Client: The target is a DRBM domain-containing protein: MAFKQTKGNMTVEACVFPAPGQMFKGALRVTTTRDSKTLQQITGRGCGRPMRSSDAALELAELEARRILGL
The starting antibody Fv is: VH: EVQLVQSGAEVKKPGSSVKVSCKASGGNILTFLISWVRQAPGQGLEWMGGIDPLLGTTNYAQKFQGRVTITADESTSTAYMELSSLRSEDTAVYYCARTRPRTLAIRSWGQGTLVTVSS VL: NFMLTQPHSVSESPGKTVTISCTRSSGSSGNLQVYWYQQRPGSAPTTVIYRDDNRPSGVPDRFSGSIDSSSNSASLTISGLKTEDEADYYCQSADKSRKIIVFGGGTKLTVL

The predicted pose of the binder on its target:
Amino acid sequence: MAFKQTKGNMTVEACVFPAPGQMFKGALRVTTTRDSKTLQQITGRGCGRPMRSSDAALELAELEARRILGL
Amino acid sequence: EVQLVQSGAEVKKPGSSVKVSCKASGGNILTFLISWVRQAPGQGLEWMGGIDPLLGTTNYAQKFQGRVTITADESTSTAYMELSSLRSEDTAVYYCARTRPRTLAIRSWGQGTLVTVSS
Amino acid sequence: NFMLTQPHSVSESPGKTVTISCTRSSGSSGNLQVYWYQQRPGSAPTTVIYRDDNRPSGVPDRFSGSIDSSSNSASLTISGLKTEDEADYYCQSADKSRKIIVFGGGTKLTVL
């Protein structure tokens, strides 16, 4: 199950994508919102090193998502 | 690296309660789970329960359900474990442990807190 | 819940190889994932094996772990045994859906 949590005005979702060499790499989708009618800023980025299993890649992404949410 | 520093040793009477603290330094307590594991003298490791401080959810081993309460305080980056209705067999070293959120693997351990229950 | 069974003790000479087993009780479902901890007398446990990317700093390459799904078991292998390896070793697994952690009973390793 993919991680997606909101704290304050920030929502972070952990994702996983295929990577070269039959590997998997984690990624984050970060959505930042401001007051009503404000722009949503959505940024995506890779995080963590490539892993042999998708579950392991998702764990690295979740750890980074939690770090961002705790700032 | 995140370090877990626990409160000091305690001597308790049967029927009382103990509350052990576990302060995380060098990191944010929201990035991982906190588990509590005890070890009676000469015995093995026994998982008591854990908390996800970000979600505010707790899970307890069935043996301790009803006697243990695990909490966390984000503002002080500290987790707590309270064990009530103490008996002599609760004499043990109590560890907090930094636990990965998906695999539940323990990454690092606090130094341990000896709790002695004697009449 | 399931149980994890370890031998009570194992021993071997310096320079040799030892394997410590960890078997999950029958009737359990799901992929077996096992982690290993070392505990020297008077000390807190330390993590020695992560399954994938996390051999903690300071853990020598001579420590390795494996999983045998067909026998529902895992092994910790220590090659080139040194006297400093004398310790108790615990395996750990989990029921991830219920967020429950289970430890094996522990294995005392003696290096003779």
């Amino acid at each position: 199950m993919a991680f997606k949590q909101t704290k304050g005005n920030m929502t972070v979702e952990a994702c996983v994508f295929p990577a070269p060499g039959q590997m998997f790499k984690g990624a984050l989708r970060v959505t930042t919102t401001r007051d009503s009618k404000t722009l949503q800023q959505i940024t995506g980025r890779g995080c963590g090193r490539p892993m042999r299993s998708s579950d392991a890649a998702l764990e690295l992404a979740e750890l980074e998502a939690r770090r961002i949410l705790g700032l | 690296e995140v370090q877990l520093v626990q409160s000091g040793a305690e001597v308790k009477k049967p029927g009382s309660s103990v509350k052990v603290s576990c302060k995380a330094s060098g990191g944010n307590i929201l990035t991982f789970l906190i588990s509590w594991v005890r070890q009676a003298p000469g015995q093995g490791l026994e998982w008591m329960g854990g908390i996800d401080p970000l979600l505010g959810t707790t899970n307890y081993a069935q043996k301790f359900q009803g006697r243990v309460t695990i909490t966390a305080d984000e503002s002080t980056s500290t987790a707590y474990m309270e064990l009530s209705s103490l008996r002599s067999e609760d004499t043990a070293v109590y560890y907090c442990a930094r636990t990965r959120p998906r695999t539940l693997a323990i990454r690092s351990w606090g130094q341990g807190t000896l709790v002695t229950v004697s009449s | 819940n399931f149980m994890l069974t370890q031998p009570h003790s194992v021993s071997e000479s310096p320079g040799k190889t030892v394997t410590i087993s960890c078997t999950r009780s029958s009737g359990s479902s799901g992929n077996l994932q096992v982690y290993w901890y070392q505990q020297r007398p008077g000390s807190a446990p330390t993590t020695v094996i992560y399954r994938d990317d996390n051999r903690p700093s300071g853990v020598p390459d001579r420590f390795s772990g494996s999983i045998d799904s067909s026998s529902n078991s895992a092994s910790l292998t220590i090659s080139g045994l040194k006297t400093e390896d004398e310790a108790d070793y615990y395996c750990q697994s989990a029921d991830k859906s219920r967020k429950i952690i289970v430890f094996g009973g522990g294995t005392k390793l003696t290096v003779l």
Where do they meet?

Consultant: Mainly along a helical stretch of the target, with acidic Asp55, Glu59 and Glu62, hydrophobic Leu63, and basic Arg66 and Arg67. Strand residues Phe3, Gln5 and Lys7 also take part. Antibody residues carry H: or L: for heavy or light chain, numbered sequentially; target residues have no prefix. All structures and outcomes here are computed, not measured.

Client: Which way do leucine in place of H:Arg100 and lysine in place of H:Pro101 push binding?

Consultant: Sharply downward, in the prediction. H:Arg100 forms a salt bridge with Glu59, and H:Pro101 rests against Glu62, Leu63 and Arg66. The mutant has no reliable pose, and neither swap can be blamed separately.

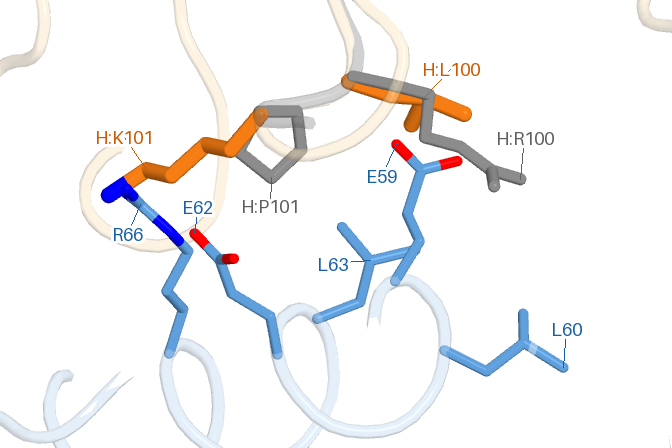
H:Leu100 and H:Lys101 overlaid on the earlier pose near Glu59, Leu63 and Arg66, with old side chains gray, new ones orange and target residues blue. Here and below, any dashes link polar atoms that lie close in one sampled model; the text follows the consensus of the predictions, so the two can differ.

Client: Classify phenylalanine in place of H:Asp52 with tyrosine in place of H:Arg100.

Consultant: Strongly affinity-reducing, as modelled. No dependable pose emerges, plausibly because neutral rings cannot replace the salt bridges to Arg66 and Glu59.

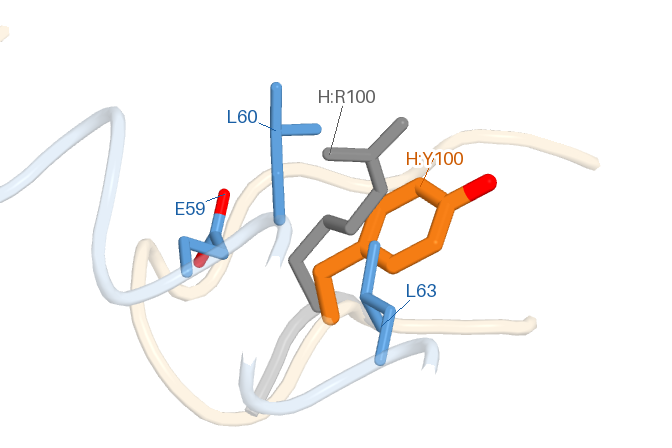
H:Tyr100 overlaid on the earlier pose near Glu59, Leu60 and Leu63.

Client: Do tyrosine in place of H:Thr31 and proline in place of L:Asp53 strengthen binding?

Consultant: No, predicted binding weakens greatly, and the placement is uncertain. Tyrosine may crowd the threonine's spot beside Arg66 and Arg67. L:Asp53 has no stable contact, but proline could distort its loop.

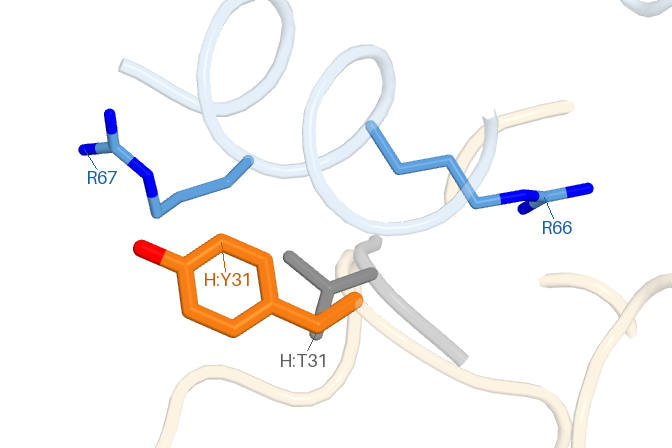
Tyrosine in place of H:Thr31, with Arg66 and Arg67.

Client: Are serine in place of H:Arg102 and alanine in place of L:Asp53 likely to harm binding?

Consultant: Yes, severe harm is predicted, with no convincing pose. The arginine pairs with Asp55 and Glu62 and reaches Met1's backbone; serine lacks both its charge and its length.

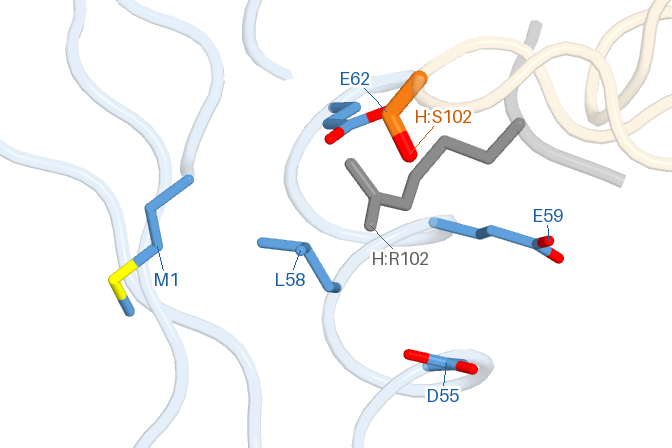
Serine in place of H:Arg102, with Met1, Asp55 and Glu62.

Client: Where do aspartate in place of H:Leu54 and tyrosine in place of H:Pro101 send binding?

Consultant: Far downward, by prediction. Without a trustworthy pose, I can only infer that charge suits the leucine's neighbours Phe3 and Leu69 poorly, or that tyrosine crowds the helix.

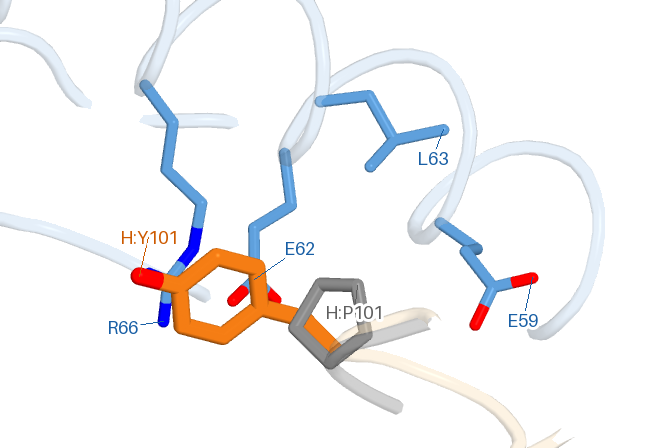
H:Tyr101 overlaid on the earlier pose near Glu62, Leu63 and Arg66.

Client: How would you class aspartate in place of H:Thr31 with histidine in place of H:Leu55?

Consultant: As greatly reducing predicted affinity. Aspartate looks complementary to Arg66 and Arg67, while histidine replaces a leucine touching Gln5. The mutant has no settled pose to explain the drop.

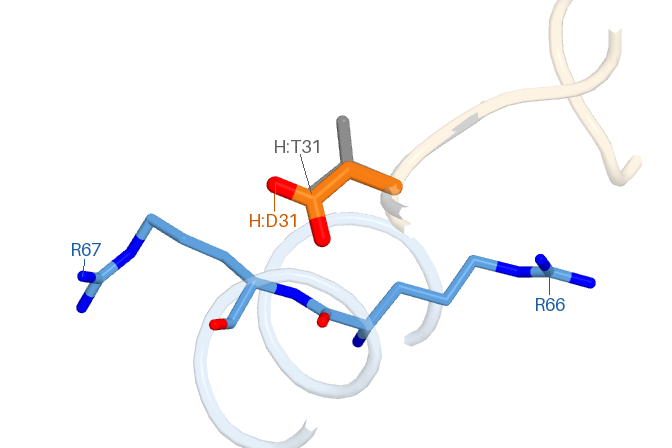
H:Asp31 overlaid on the earlier pose near Arg66 and Arg67.

Client: Do serine in place of H:Asn28 and lysine in place of H:Arg100 bring stronger binding?

Consultant: Yes, stronger binding is predicted, and this becomes the parent sequence. Serine touches Gly70 without the asparagine's hydrogen bond. Lysine touches Glu59 but gives up the salt bridge and Leu63, which H:Thr31 and H:Phe32 now meet. That repacking may be the benefit.

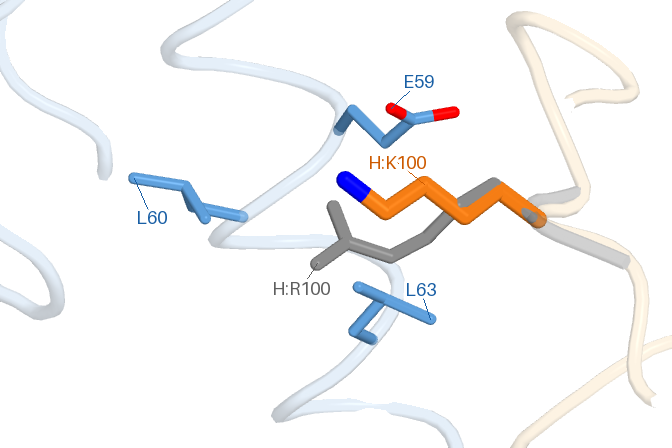
Lysine in place of H:Arg100, with Glu59, Leu60 and Leu63.

Client: Should valine in place of H:Thr31 and isoleucine in place of H:Leu55 hurt binding?

Consultant: Yes, heavily, according to the prediction. The old residues touch Leu63 and Gln5, and the mutant cannot be placed reliably. Why such conservative swaps cost so much is unclear.

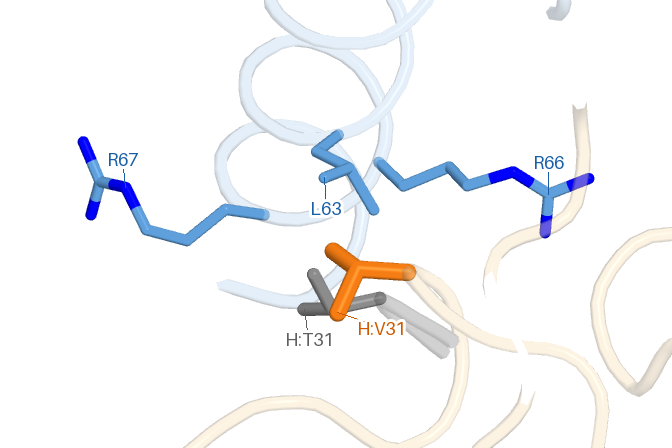
H:Val31 overlaid on the earlier pose near Leu63, Arg66 and Arg67.

Client: In which direction do leucine in place of H:Pro101 and glycine in place of L:Arg51 move binding?

Consultant: Steeply downward, as computed. Leucine keeps the proline's partners, but H:Leu30 leaves Lys7 and Gly70, and H:Phe32 leaves Leu63. Glycine loses the arginine's faint contacts. Both swaps may loosen their loops.

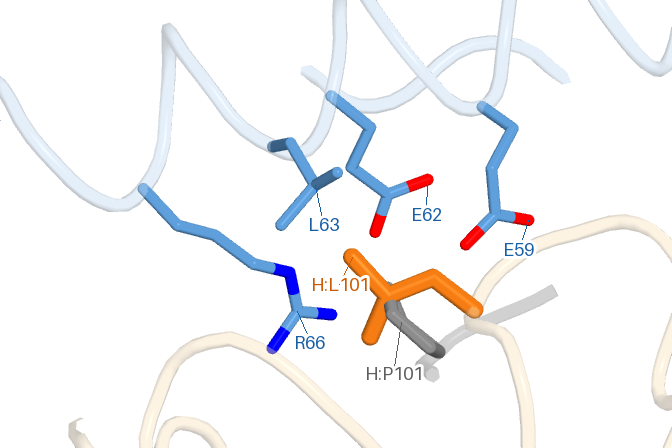
Leucine in place of H:Pro101, with Glu59, Glu62, Leu63 and Arg66.

Client: Classify tyrosine in place of H:Phe32 with valine in place of H:Lys100.

Consultant: Affinity-enhancing in the prediction, so both join the parent sequence. Tyrosine still meets Leu63 and valine Glu59. Some backbone hydrogen bonds go, but L:Tyr50 now bonds to Glu59 and L:Arg51 touches Ala56. Perhaps a shorter residue at H:100 lets the light chain approach.

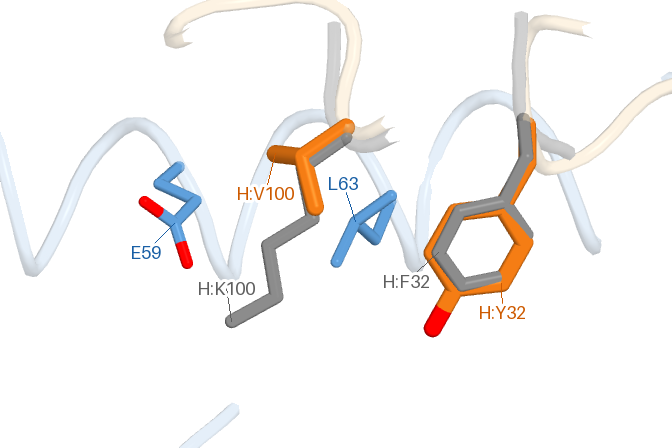
The swaps to H:Tyr32 and H:Val100, with Glu59 and Leu63.

Client: Do glycine in place of H:Val100 and tyrosine in place of H:Arg107 improve on that parent sequence?

Consultant: Yes, modelled binding strengthens, and both are carried forward. Glycine only grazes Glu59, and L:Tyr50 lets go of it. Where the arginine had no stable contact, H:Tyr107 hydrogen-bonds to Glu59 and lies against it and Leu63. Glycine may make room for the ring.

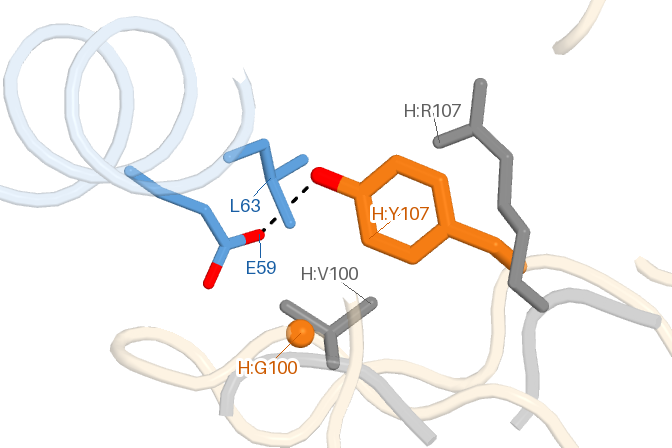
The swaps to H:Gly100 and H:Tyr107, with Glu59 and Leu63.

Client: Are serine in place of H:Leu54 and tryptophan in place of L:Arg51 likely to be harmful?

Consultant: Yes, weaker binding is expected. Tryptophan removes a positive charge near Arg49 and keeps the arginine's current partners, Met51 and Leu60. Serine hydrogen-bonds to Arg66 but abandons Phe3, Gln5 and Leu69, which may outweigh that relief.

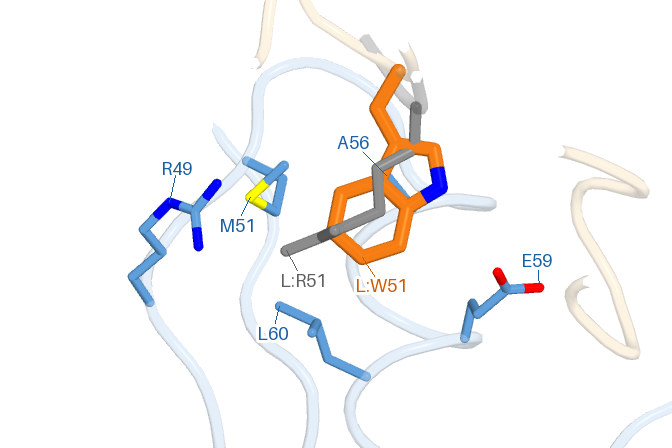
Tryptophan in place of L:Arg51, with Arg49, Met51 and Leu60.

Client: Which way does binding go with valine in place of H:Arg102 and tyrosine in place of H:Thr103?

Consultant: Downward, as predicted. The arginine, by now without its salt bridges, lies against Leu58 and Glu59, as does valine. Tyrosine reaches Ser53 and Ala56 but loses the threonine's side-chain hydrogen bond to Glu59, while H:Tyr107 slips off Leu63. Those losses may matter more.

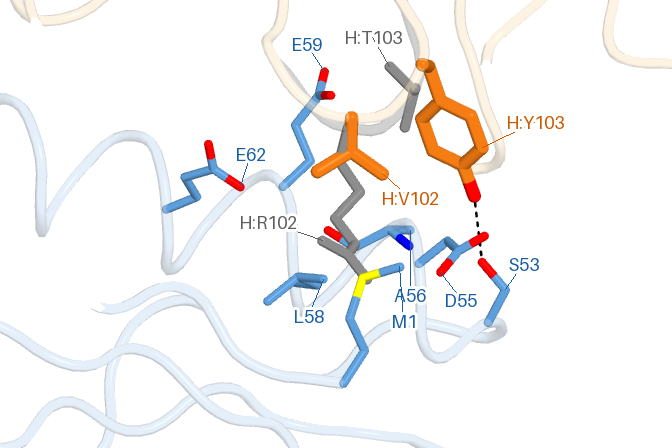
The swaps to H:Val102 and H:Tyr103, with Ser53, Ala56, Leu58 and Glu59.

Client: What class fits asparagine in place of H:Thr31 with glutamate in place of L:Asp52?

Consultant: Affinity-reducing, by computation. Asparagine meets Arg67 instead of Leu63. Glutamate stays against Met51, Arg52 and Ser53 but keeps only part of the aspartate's hydrogen bonding, perhaps because it is longer.

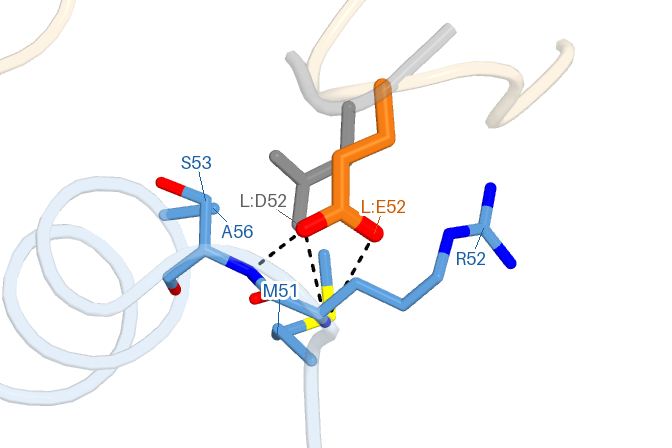
Glutamate in place of L:Asp52, with Met51, Arg52 and Ser53.

Client: Is binding stronger with tyrosine in place of H:Leu54 and phenylalanine in place of H:Arg102?

Consultant: No, it is predicted to weaken. Phenylalanine preserves the arginine's contacts, but tyrosine loses Arg66, H:Leu30 releases Lys7 and Arg66, and H:Ser28 leaves Gly70. The rings may displace that edge of the interface.

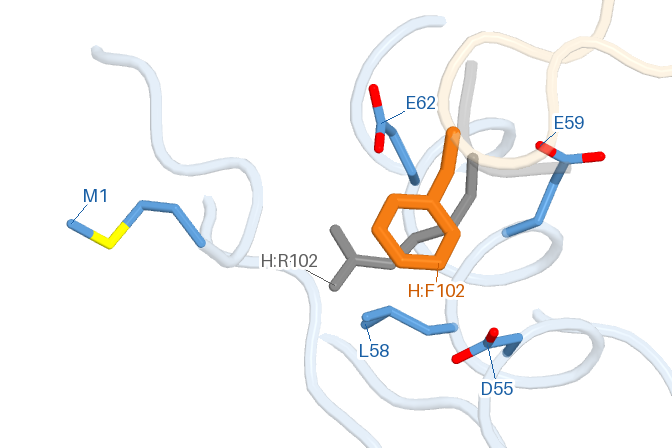
Phenylalanine in place of H:Arg102, with Asp55, Leu58 and Glu59.

Client: Would histidine in place of H:Leu55 and tyrosine in place of H:Arg102 do harm?

Consultant: Yes, a large loss is predicted. Histidine trades packing against Gln5 for a hydrogen bond, and tyrosine bonds to Asp55 but leaves Leu58. Contacts with Leu69 and Met51 also lapse elsewhere, suggesting the new bonds cannot repay lost hydrophobic packing.

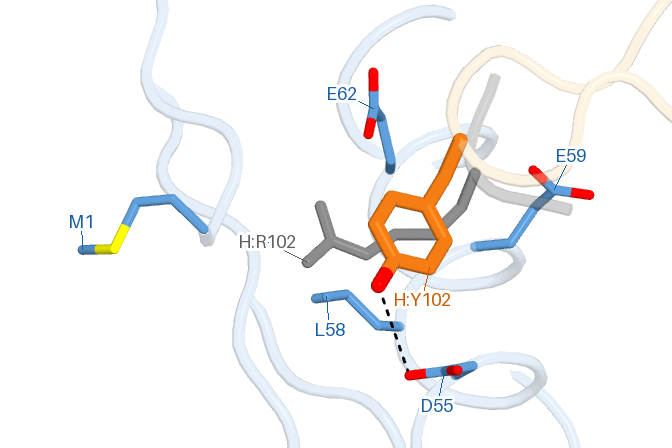
Tyrosine in place of H:Arg102, with Asp55, Leu58 and Glu59.

Client: Where do valine in place of H:Thr103 and phenylalanine in place of H:Tyr107 push binding?

Consultant: Downward, as modelled. Each swap roughly keeps the shape but removes a hydroxyl that bonds to Glu59. That suggests the carboxylate needs donors, though the two effects are not separated.

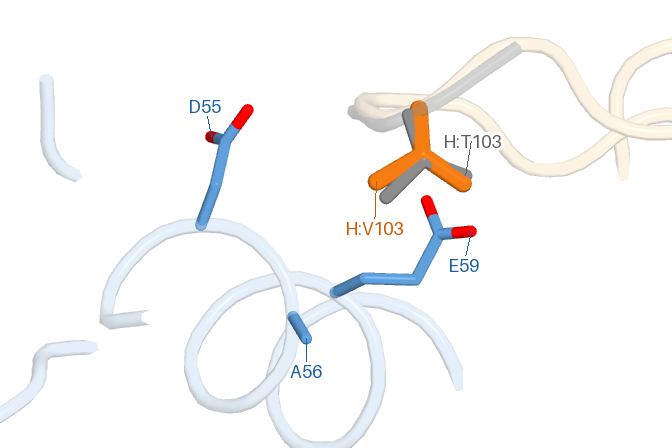
Valine in place of H:Thr103, with Asp55, Ala56 and Glu59.

Client: Classify threonine in place of H:Leu55 with tryptophan in place of L:Asp52.

Consultant: Predicted to be affinity-reducing. Threonine hardly reaches the leucine's partner Gln5. Tryptophan merely leans on Arg52, without the aspartate's hydrogen bonds to Arg52 and Ser53. Either loss could be responsible.

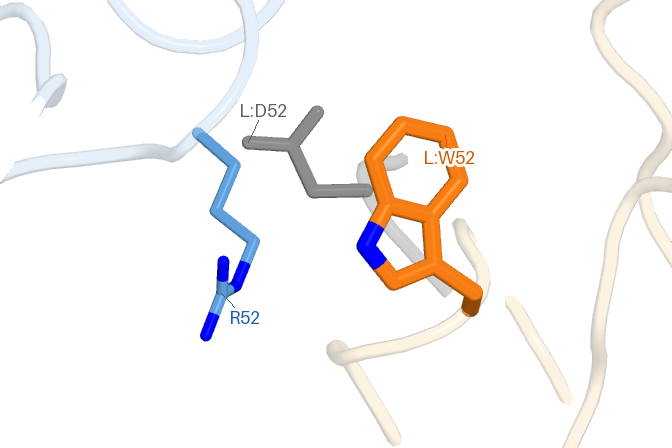
L:Trp52 beside Arg52, with the old binder overlaid on the new pose.

Client: Which design comes out best overall?

Consultant: The one with H:Ser28, H:Tyr32, H:Gly100 and H:Tyr107. It has a confidently modelled interface and is predicted to bind far better than the start: VH: EVQLVQSGAEVKKPGSSVKVSCKASGGSILTYLISWVRQAPGQGLEWMGGIDPLLGTTNYAQKFQGRVTITADESTSTAYMELSSLRSEDTAVYYCARTGPRTLAIYSWGQGTLVTVSS VL: NFMLTQPHSVSESPGKTVTISCTRSSGSSGNLQVYWYQQRPGSAPTTVIYRDDNRPSGVPDRFSGSIDSSSNSASLTISGLKTEDEADYYCQSADKSRKIIVFGGGTKLTVL

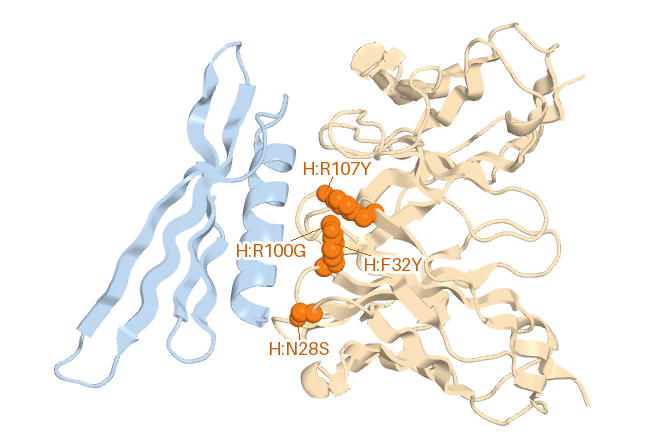
The whole final complex, target pale blue and binder pale orange, with side chains that differ from the start as orange spheres.

Client: What does this target want from a binder?

Consultant: The predictions favor hydroxyl donors around Glu59, from H:Thr103 and H:Tyr107, with a small residue at H:100; a salt bridge there is dispensable. They favor covering Leu63 with H:Thr31, H:Tyr32, H:Pro101 and H:Tyr107, and keeping leucines at H:54 and H:55 for the Phe3, Gln5 and Leu69 patch.

Around that core, the favored design pairs H:Asp52 with Arg66, H:Glu74 with Lys7, L:Asp53 with Arg52 and L:Lys96 with Asp55, while short L:Asp52 hydrogen-bonds to Arg52 and Ser53.

The predictions discourage replacing H:Thr31, H:Pro101 or H:Arg102, making those leucines polar, enlarging L:Asp52, or removing the hydroxyls at Glu59. Since every swap comes paired with another, each single-position preference remains an inference.